# Design review of a minibinder against a pentapeptide repeat protein

The site on this pentapeptide repeat-containing protein from Alphaproteobacteria posed a mixed chemical problem. Aromatic and aliphatic side chains lay among acidic loops, so a binder had to cover nonpolar surface while accommodating the charges beside it. None of these binders was made or assayed, and all structures and binding effects are predictions.

Target sequence: MEQEILIMDDFGEVLKRYFIPEGKNQFEGVSWEGVDLFGAQLGGANFNDAILYWAILASAHLDGANFSNANLQGANLIDASCIGANFRGANLGRDNLGGSSKLQGADLTAAIMEGAHLESAEFDERTIFPKGFAPSSYGMIERKV

Starting binder sequence: MSLFEKVKKALKELEEALEELLKNDDPTEDDFEEVGELLREVQDLIIEARKNGLTREELLDELAALVIARKKLEAKKKEYDEEQDDEDDDD

The binder met the target with helices 2 and 3. Each trial was compared with the reference, meaning the best design up to that point.

Trial 1. E74S is expected to leave binding about the same. On helix 3, binder Glu74 had hydrogen-bonded to target Tyr53 and rested against Tyr53 and Leu97, close to the like charge of target Glu33. Serine only grazed Tyr53 and Leu97. Relief of repulsion may have offset the lost contacts, and the mutation was not kept.

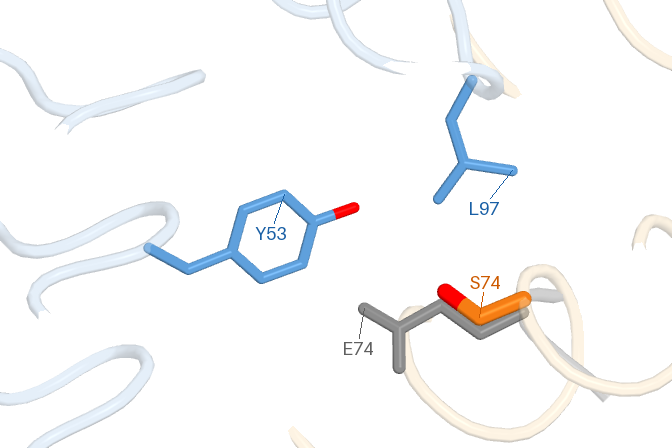
E74S beside target Tyr53 and Leu97, with the old side chain gray, the new one orange and target residues blue. Each close-up shows one of several predicted models, with close polar atoms joined by dashes; the text follows the consensus of the predictions, so the two can differ.

Trial 2. E57R+L60D+L63P+K77R, all on helix 3, is expected to hurt. The salt bridge to target Arg17 passed from binder position 57 to Asp60, while Arg77 lacked the lysine's hydrogen bond to the backbone of target Asn96. Packing against target Leu6, Phe11 and Gly12 also diminished. Proline may have distorted the helix, although its effect was not isolated.

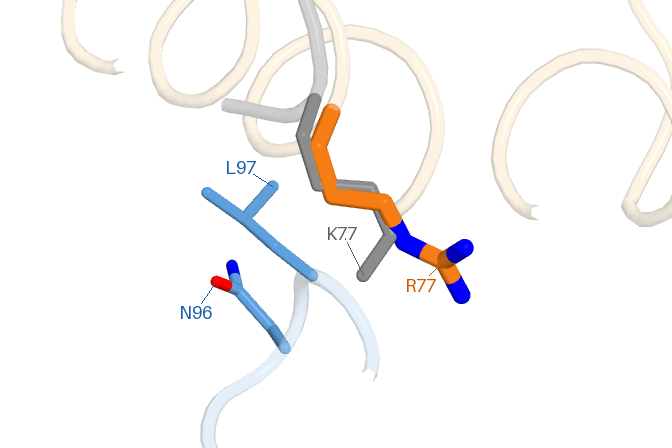
K77R with target Asn96 and Leu97.

Trial 3. R50D is expected to hurt badly. Binder Arg50, on helix 2, had formed a salt bridge with target Asp36. Aspartate still touched target Phe38 but set a negative charge beside Asp36, and binder Lys51 lost its bridge to target Asp79. Turning attraction into repulsion was the likely cause.

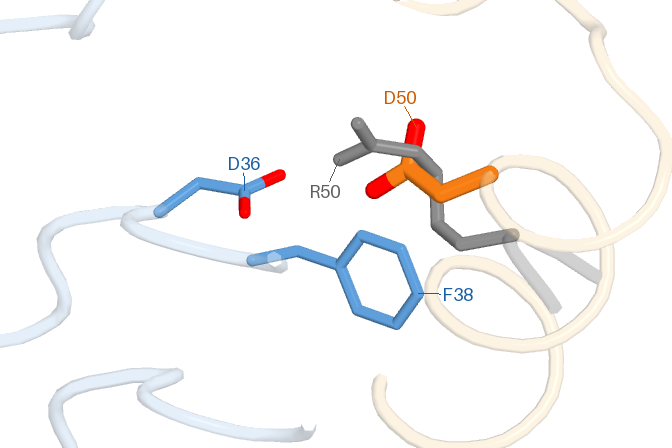
R50D with target Asp36 and Phe38.

Trial 4. Together, K51S+E57D+I68E+E74L are expected to hurt. Binder Ser51 gave up the bridge to target Asp79, Glu68 left target Phe11 and Gly12, and Leu74 retained only target Leu97. Asp57 preserved the bridge to target Arg17. The lost ion pair at 51 and nonpolar contact at 68 were plausible costs, but could not be separated.

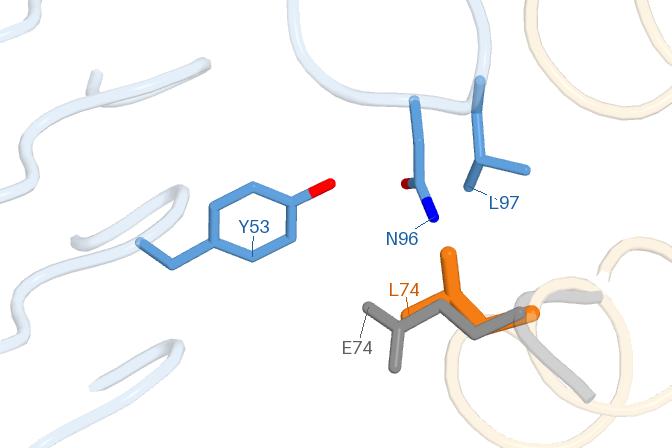
E74L with target Tyr53, Asn96 and Leu97.

Trial 5. K71Y is expected to make little difference. On helix 3, tyrosine stayed against target Asp10 but lost the lysine's salt bridges to target Asp10 and Glu33. Binder Val67 gained contact with target Met8 while some other contacts lapsed. The lysine's bridges apparently contributed little on balance, and the reference stood.

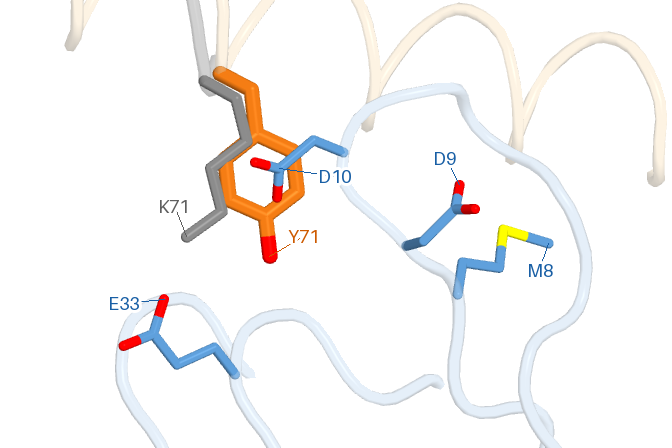
K71Y with target Met8, Asp9, Asp10 and Glu33.

Trial 6. Q43M is expected to help. On helix 2, binder Gln43 had touched target Ile56 and hydrogen-bonded to the backbone of Trp54. Methionine traded that bond for packing against both residues, and binder Arg40 gained a hydrogen bond to the backbone of target Ser100. A flexible nonpolar chain probably suited this hydrophobic patch better than an amide. Met43 was carried forward in the new reference.

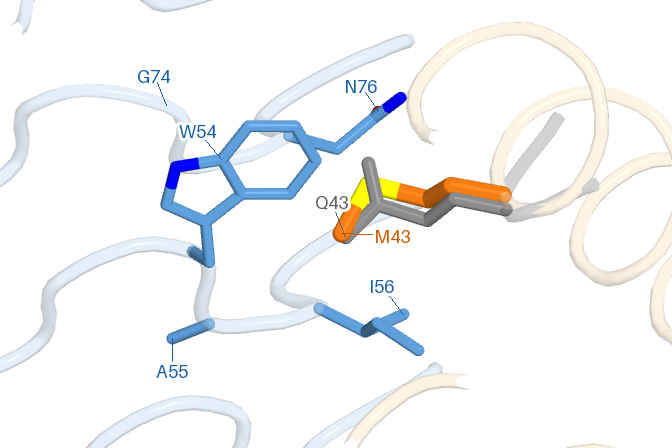
Q43M with target Trp54, Ile56 and Asn76.

Trial 7. L39Y+R40M+R50G+L73V is expected to hurt severely. The binder could not be placed reliably on the target, so its new contacts were unknown. In the reference, binder Leu39 and Arg40 had covered target Trp54, Arg50 had paired with target Asp36, and Leu73 had met target Leu97. Disturbing them all at once may have removed too much support.

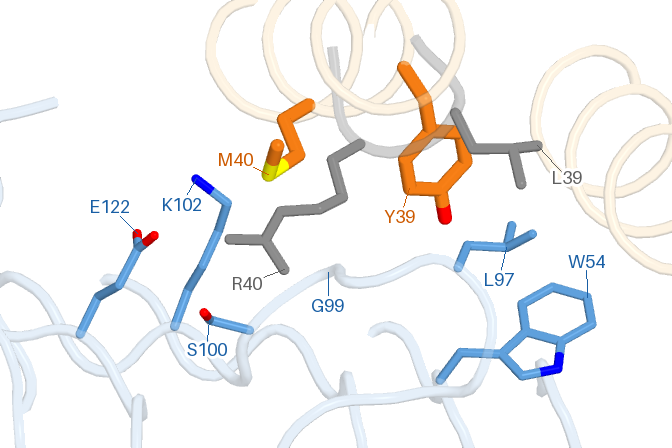
L39Y+R40M with target Trp54, Gly99, Ser100 and Lys102.

Trial 8. L60F+I68L+L73M+E74F is expected to hurt greatly. Binder Phe60 gained packing against target Leu6, Leu15 and Arg17, and Met73 stayed on target Leu97. However, Leu68 lost target Phe11 and Gly12, Phe74 lost target Tyr53 and Leu97, and binder Arg40 left target Trp54. The larger rings may have shifted the binder away from its existing contacts.

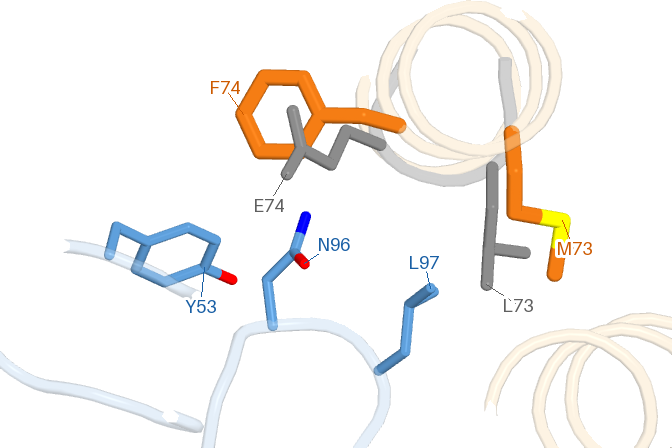
L73M+E74F with target Tyr53, Asn96 and Leu97.

Trial 9. Combining E33D+L60F+R70N+K71L is expected to hurt by a wide margin. On helix 2, binder Asp33 lost the glutamate's bridge to target Arg94. Binder Asn70 kept target Trp54 but lost Tyr53, and the mutations at 70 and 71 removed the bridges to target Glu33 and Asp10. New packing, of Phe60 on target Leu6 and Leu71 on target Met8, apparently could not compensate.

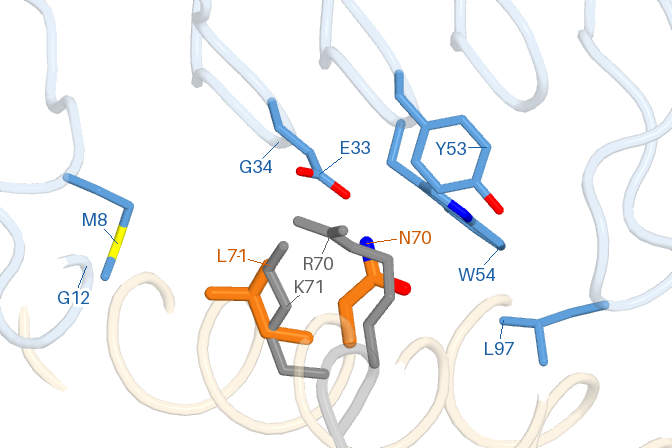
R70N+K71L with target Met8, Glu33, Tyr53 and Trp54.

Trial 10. From A64K, no clear change is expected. Binder Ala64, on helix 3, had sat against target Met8 and Gly12, whereas lysine kept only Gly12. New packing by binder Asp44 and Val67 may have balanced the loss. Alanine was retained.

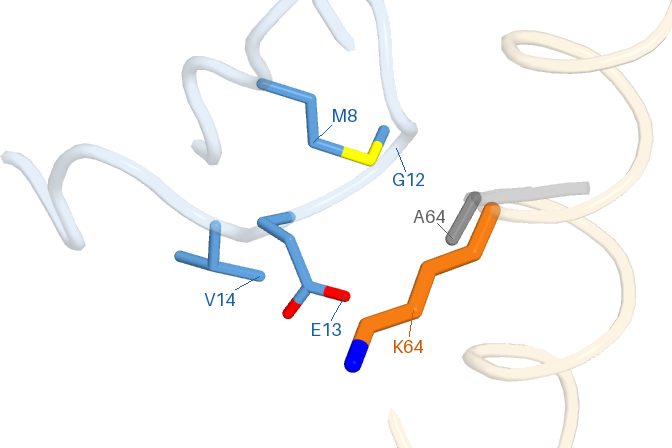
A64K with target Met8, Gly12, Glu13 and Val14.

Trial 11. R56Q is expected neither to help nor to hurt. On helix 3, glutamine lost the arginine's salt bridge to target Asp36 and its hydrogen bond to the backbone of target Glu4. It still lay against target Leu6 and hydrogen-bonded to both the backbone and side chain of Asp36. A neutral donor seemed sufficient here, but the reference was unchanged.

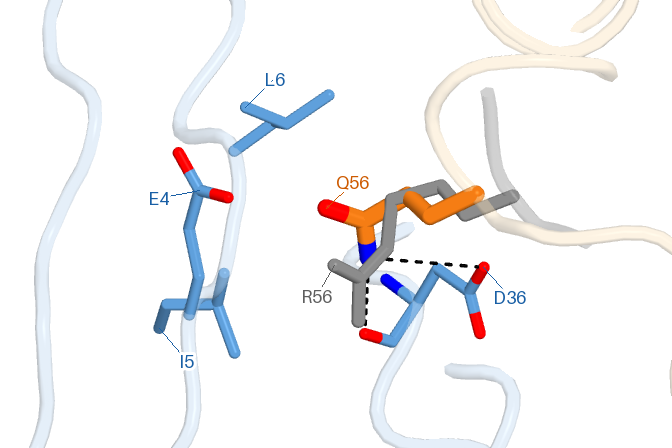
R56Q with target Glu4, Ile5, Leu6 and Asp36.

Trial 12. I47M is expected to hurt. On helix 2, binder Ile47 had fitted against target Ile56, Ala58 and Asn76. Methionine exchanged Asn76 for target Phe38, and neighbouring binder Met43 lost target Trp54. The branched, less flexible isoleucine may have held this cluster in better order.

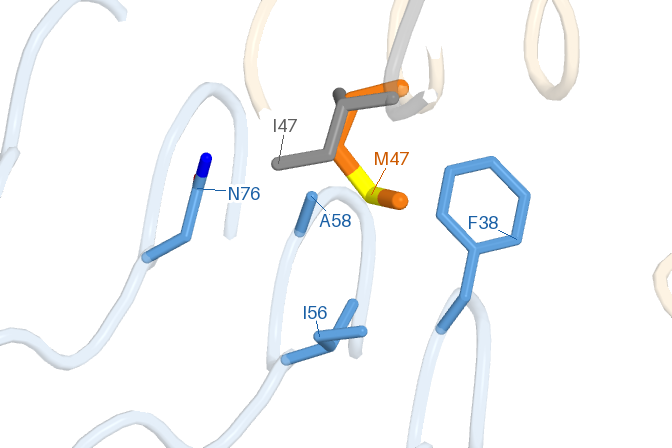
I47M with target Phe38, Ile56, Ala58 and Asn76.

Trial 13. With E37D, binding is expected to stay much as it was. Binder Glu37, on helix 2, had only brushed target Arg143, and aspartate made no lasting contact. The position appeared peripheral, and the mutation was not adopted.

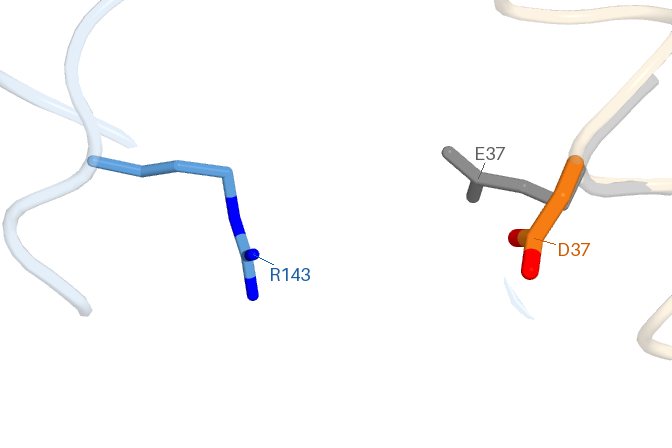
E37D with target Arg143.

Trial 14. E33K+L39I+E57D+L60N is expected to hurt heavily. Reversing the charge at binder position 33 removed the bridge to target Arg94. Binder Ile39 kept target Trp54, Asp57 paired with target Arg17 while remaining near the like charge of Glu4, and Asn60 skimmed a largely nonpolar patch. The charge reversal may have mattered, but the contacts did not fully explain so large a loss.

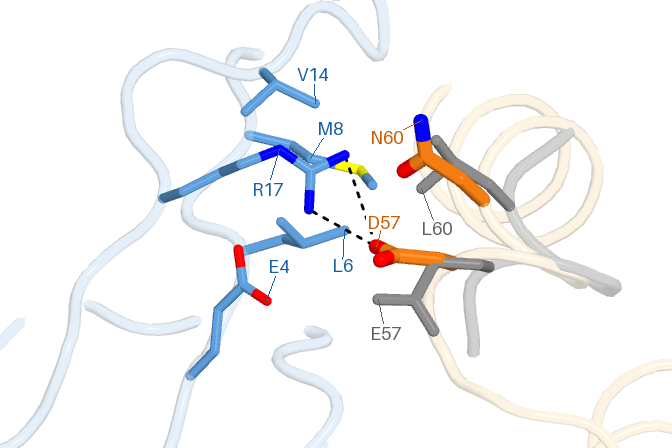
E57D+L60N with target Glu4, Leu6, Met8, Val14 and Arg17.

Trial 15. As a set, R50H+R56Q+V67N+E74D is expected to help. Binder His50 and Gln56 gave up salt bridges to target Asp36 but hydrogen-bonded to its side chain and backbone respectively, with His50 also lying against target Phe38. Asn67 settled against target Gly34, where valine had made only glancing contacts elsewhere. Asp74 kept the bond to target Tyr53 without the close approach to target Glu33. Binder Ile47, Leu60 and Leu63 gained packing as well. Closer fit and less repulsion may explain the gain, though no single mutation could be credited and R56Q alone had been neutral. All four entered the reference.

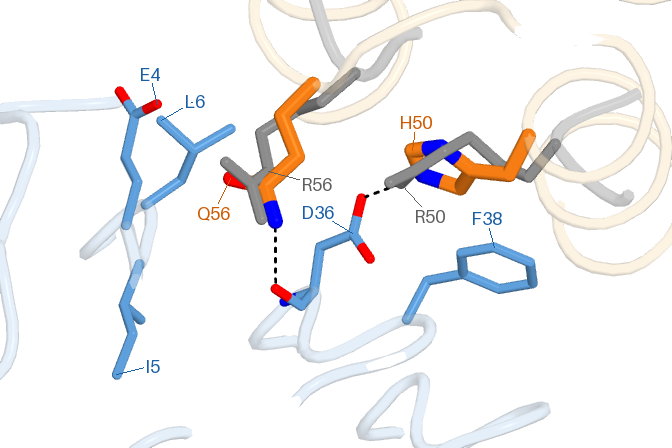
R50H+R56Q with target Glu4, Leu6, Asp36 and Phe38.

Trial 16. R40Q+M43L+E57Y+L73M is expected to hurt sharply. Binder Gln40 lost the arginine's packing against target Trp54 and Gly99, and Leu43 no longer reached target Asn76. Tyr57 replaced the salt bridge to target Arg17 with hydrogen bonds and packing to Glu4 and Arg17. Met73 kept target Leu97, while binder Gln56 lost its backbone bond to target Asp36. Thinner coverage around Trp54 was one possible cause.

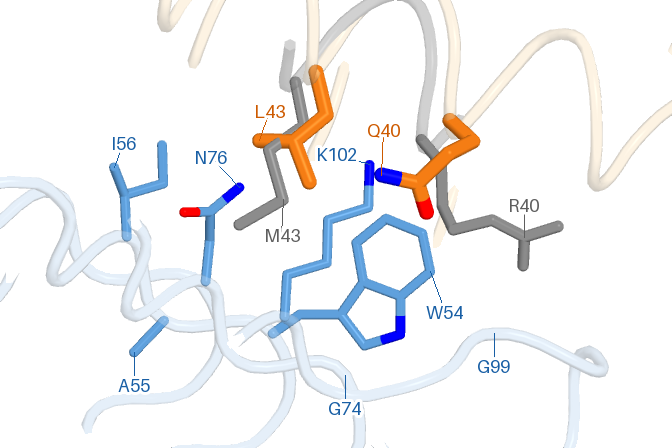
R40Q+M43L with target Trp54, Ile56, Asn76, Gly99 and Lys102.

The best design was the reference from trial 15, carrying Q43M+R50H+R56Q+V67N+E74D. It was predicted to bind far better than the starting design, and its interface was modelled with confidence.

Final binder sequence: MSLFEKVKKALKELEEALEELLKNDDPTEDDFEEVGELLREVMDLIIEAHKNGLTQEELLDELAALNIARKKLDAKKKEYDEEQDDEDDDD

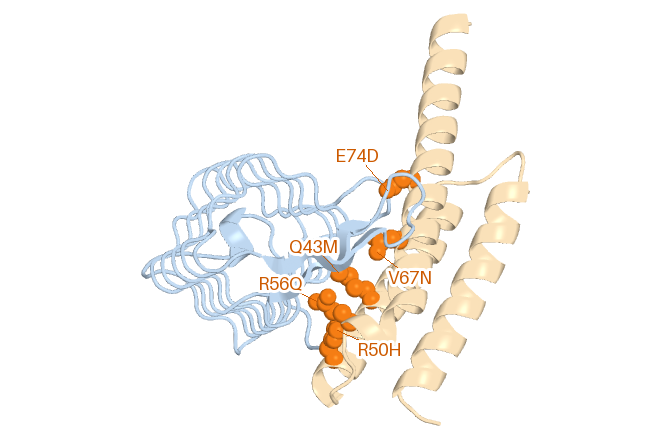
The final complex, with the target pale blue, the binder pale orange and side chains that differ from the start as orange spheres.

On binder helix 2, the predictions favored a nonpolar centre over target Phe38, Trp54 and Ile56, with flexible methionine at 43 and branched isoleucine at 47. Single mutations supported both choices. Binder Leu39 and Arg40 added coverage of Trp54, while Asp44 and Lys51 paired with target Lys102 and Asp79. Beside target Asp36, binder positions 50 and 56 were best served by hydrogen-bond donors, which did not need to form salt bridges.

On helix 3, the favored design kept Ile68 against target Phe11 and Gly12, Arg70 across target Glu33, Tyr53 and Trp54, and Leu73 on target Leu97, with short polar residues at 67 and 74. These preferences were less certain because they came from grouped mutations. Binder positions 37, 64, 71 and 74 each tolerated a single substitution. The predictions argued most clearly against aspartate at 50 and methionine at 47, and more tentatively against proline within helix 3, replacing binder Glu33 or Ile68, and adding bulky hydrophobic residues at the expense of existing polar contacts.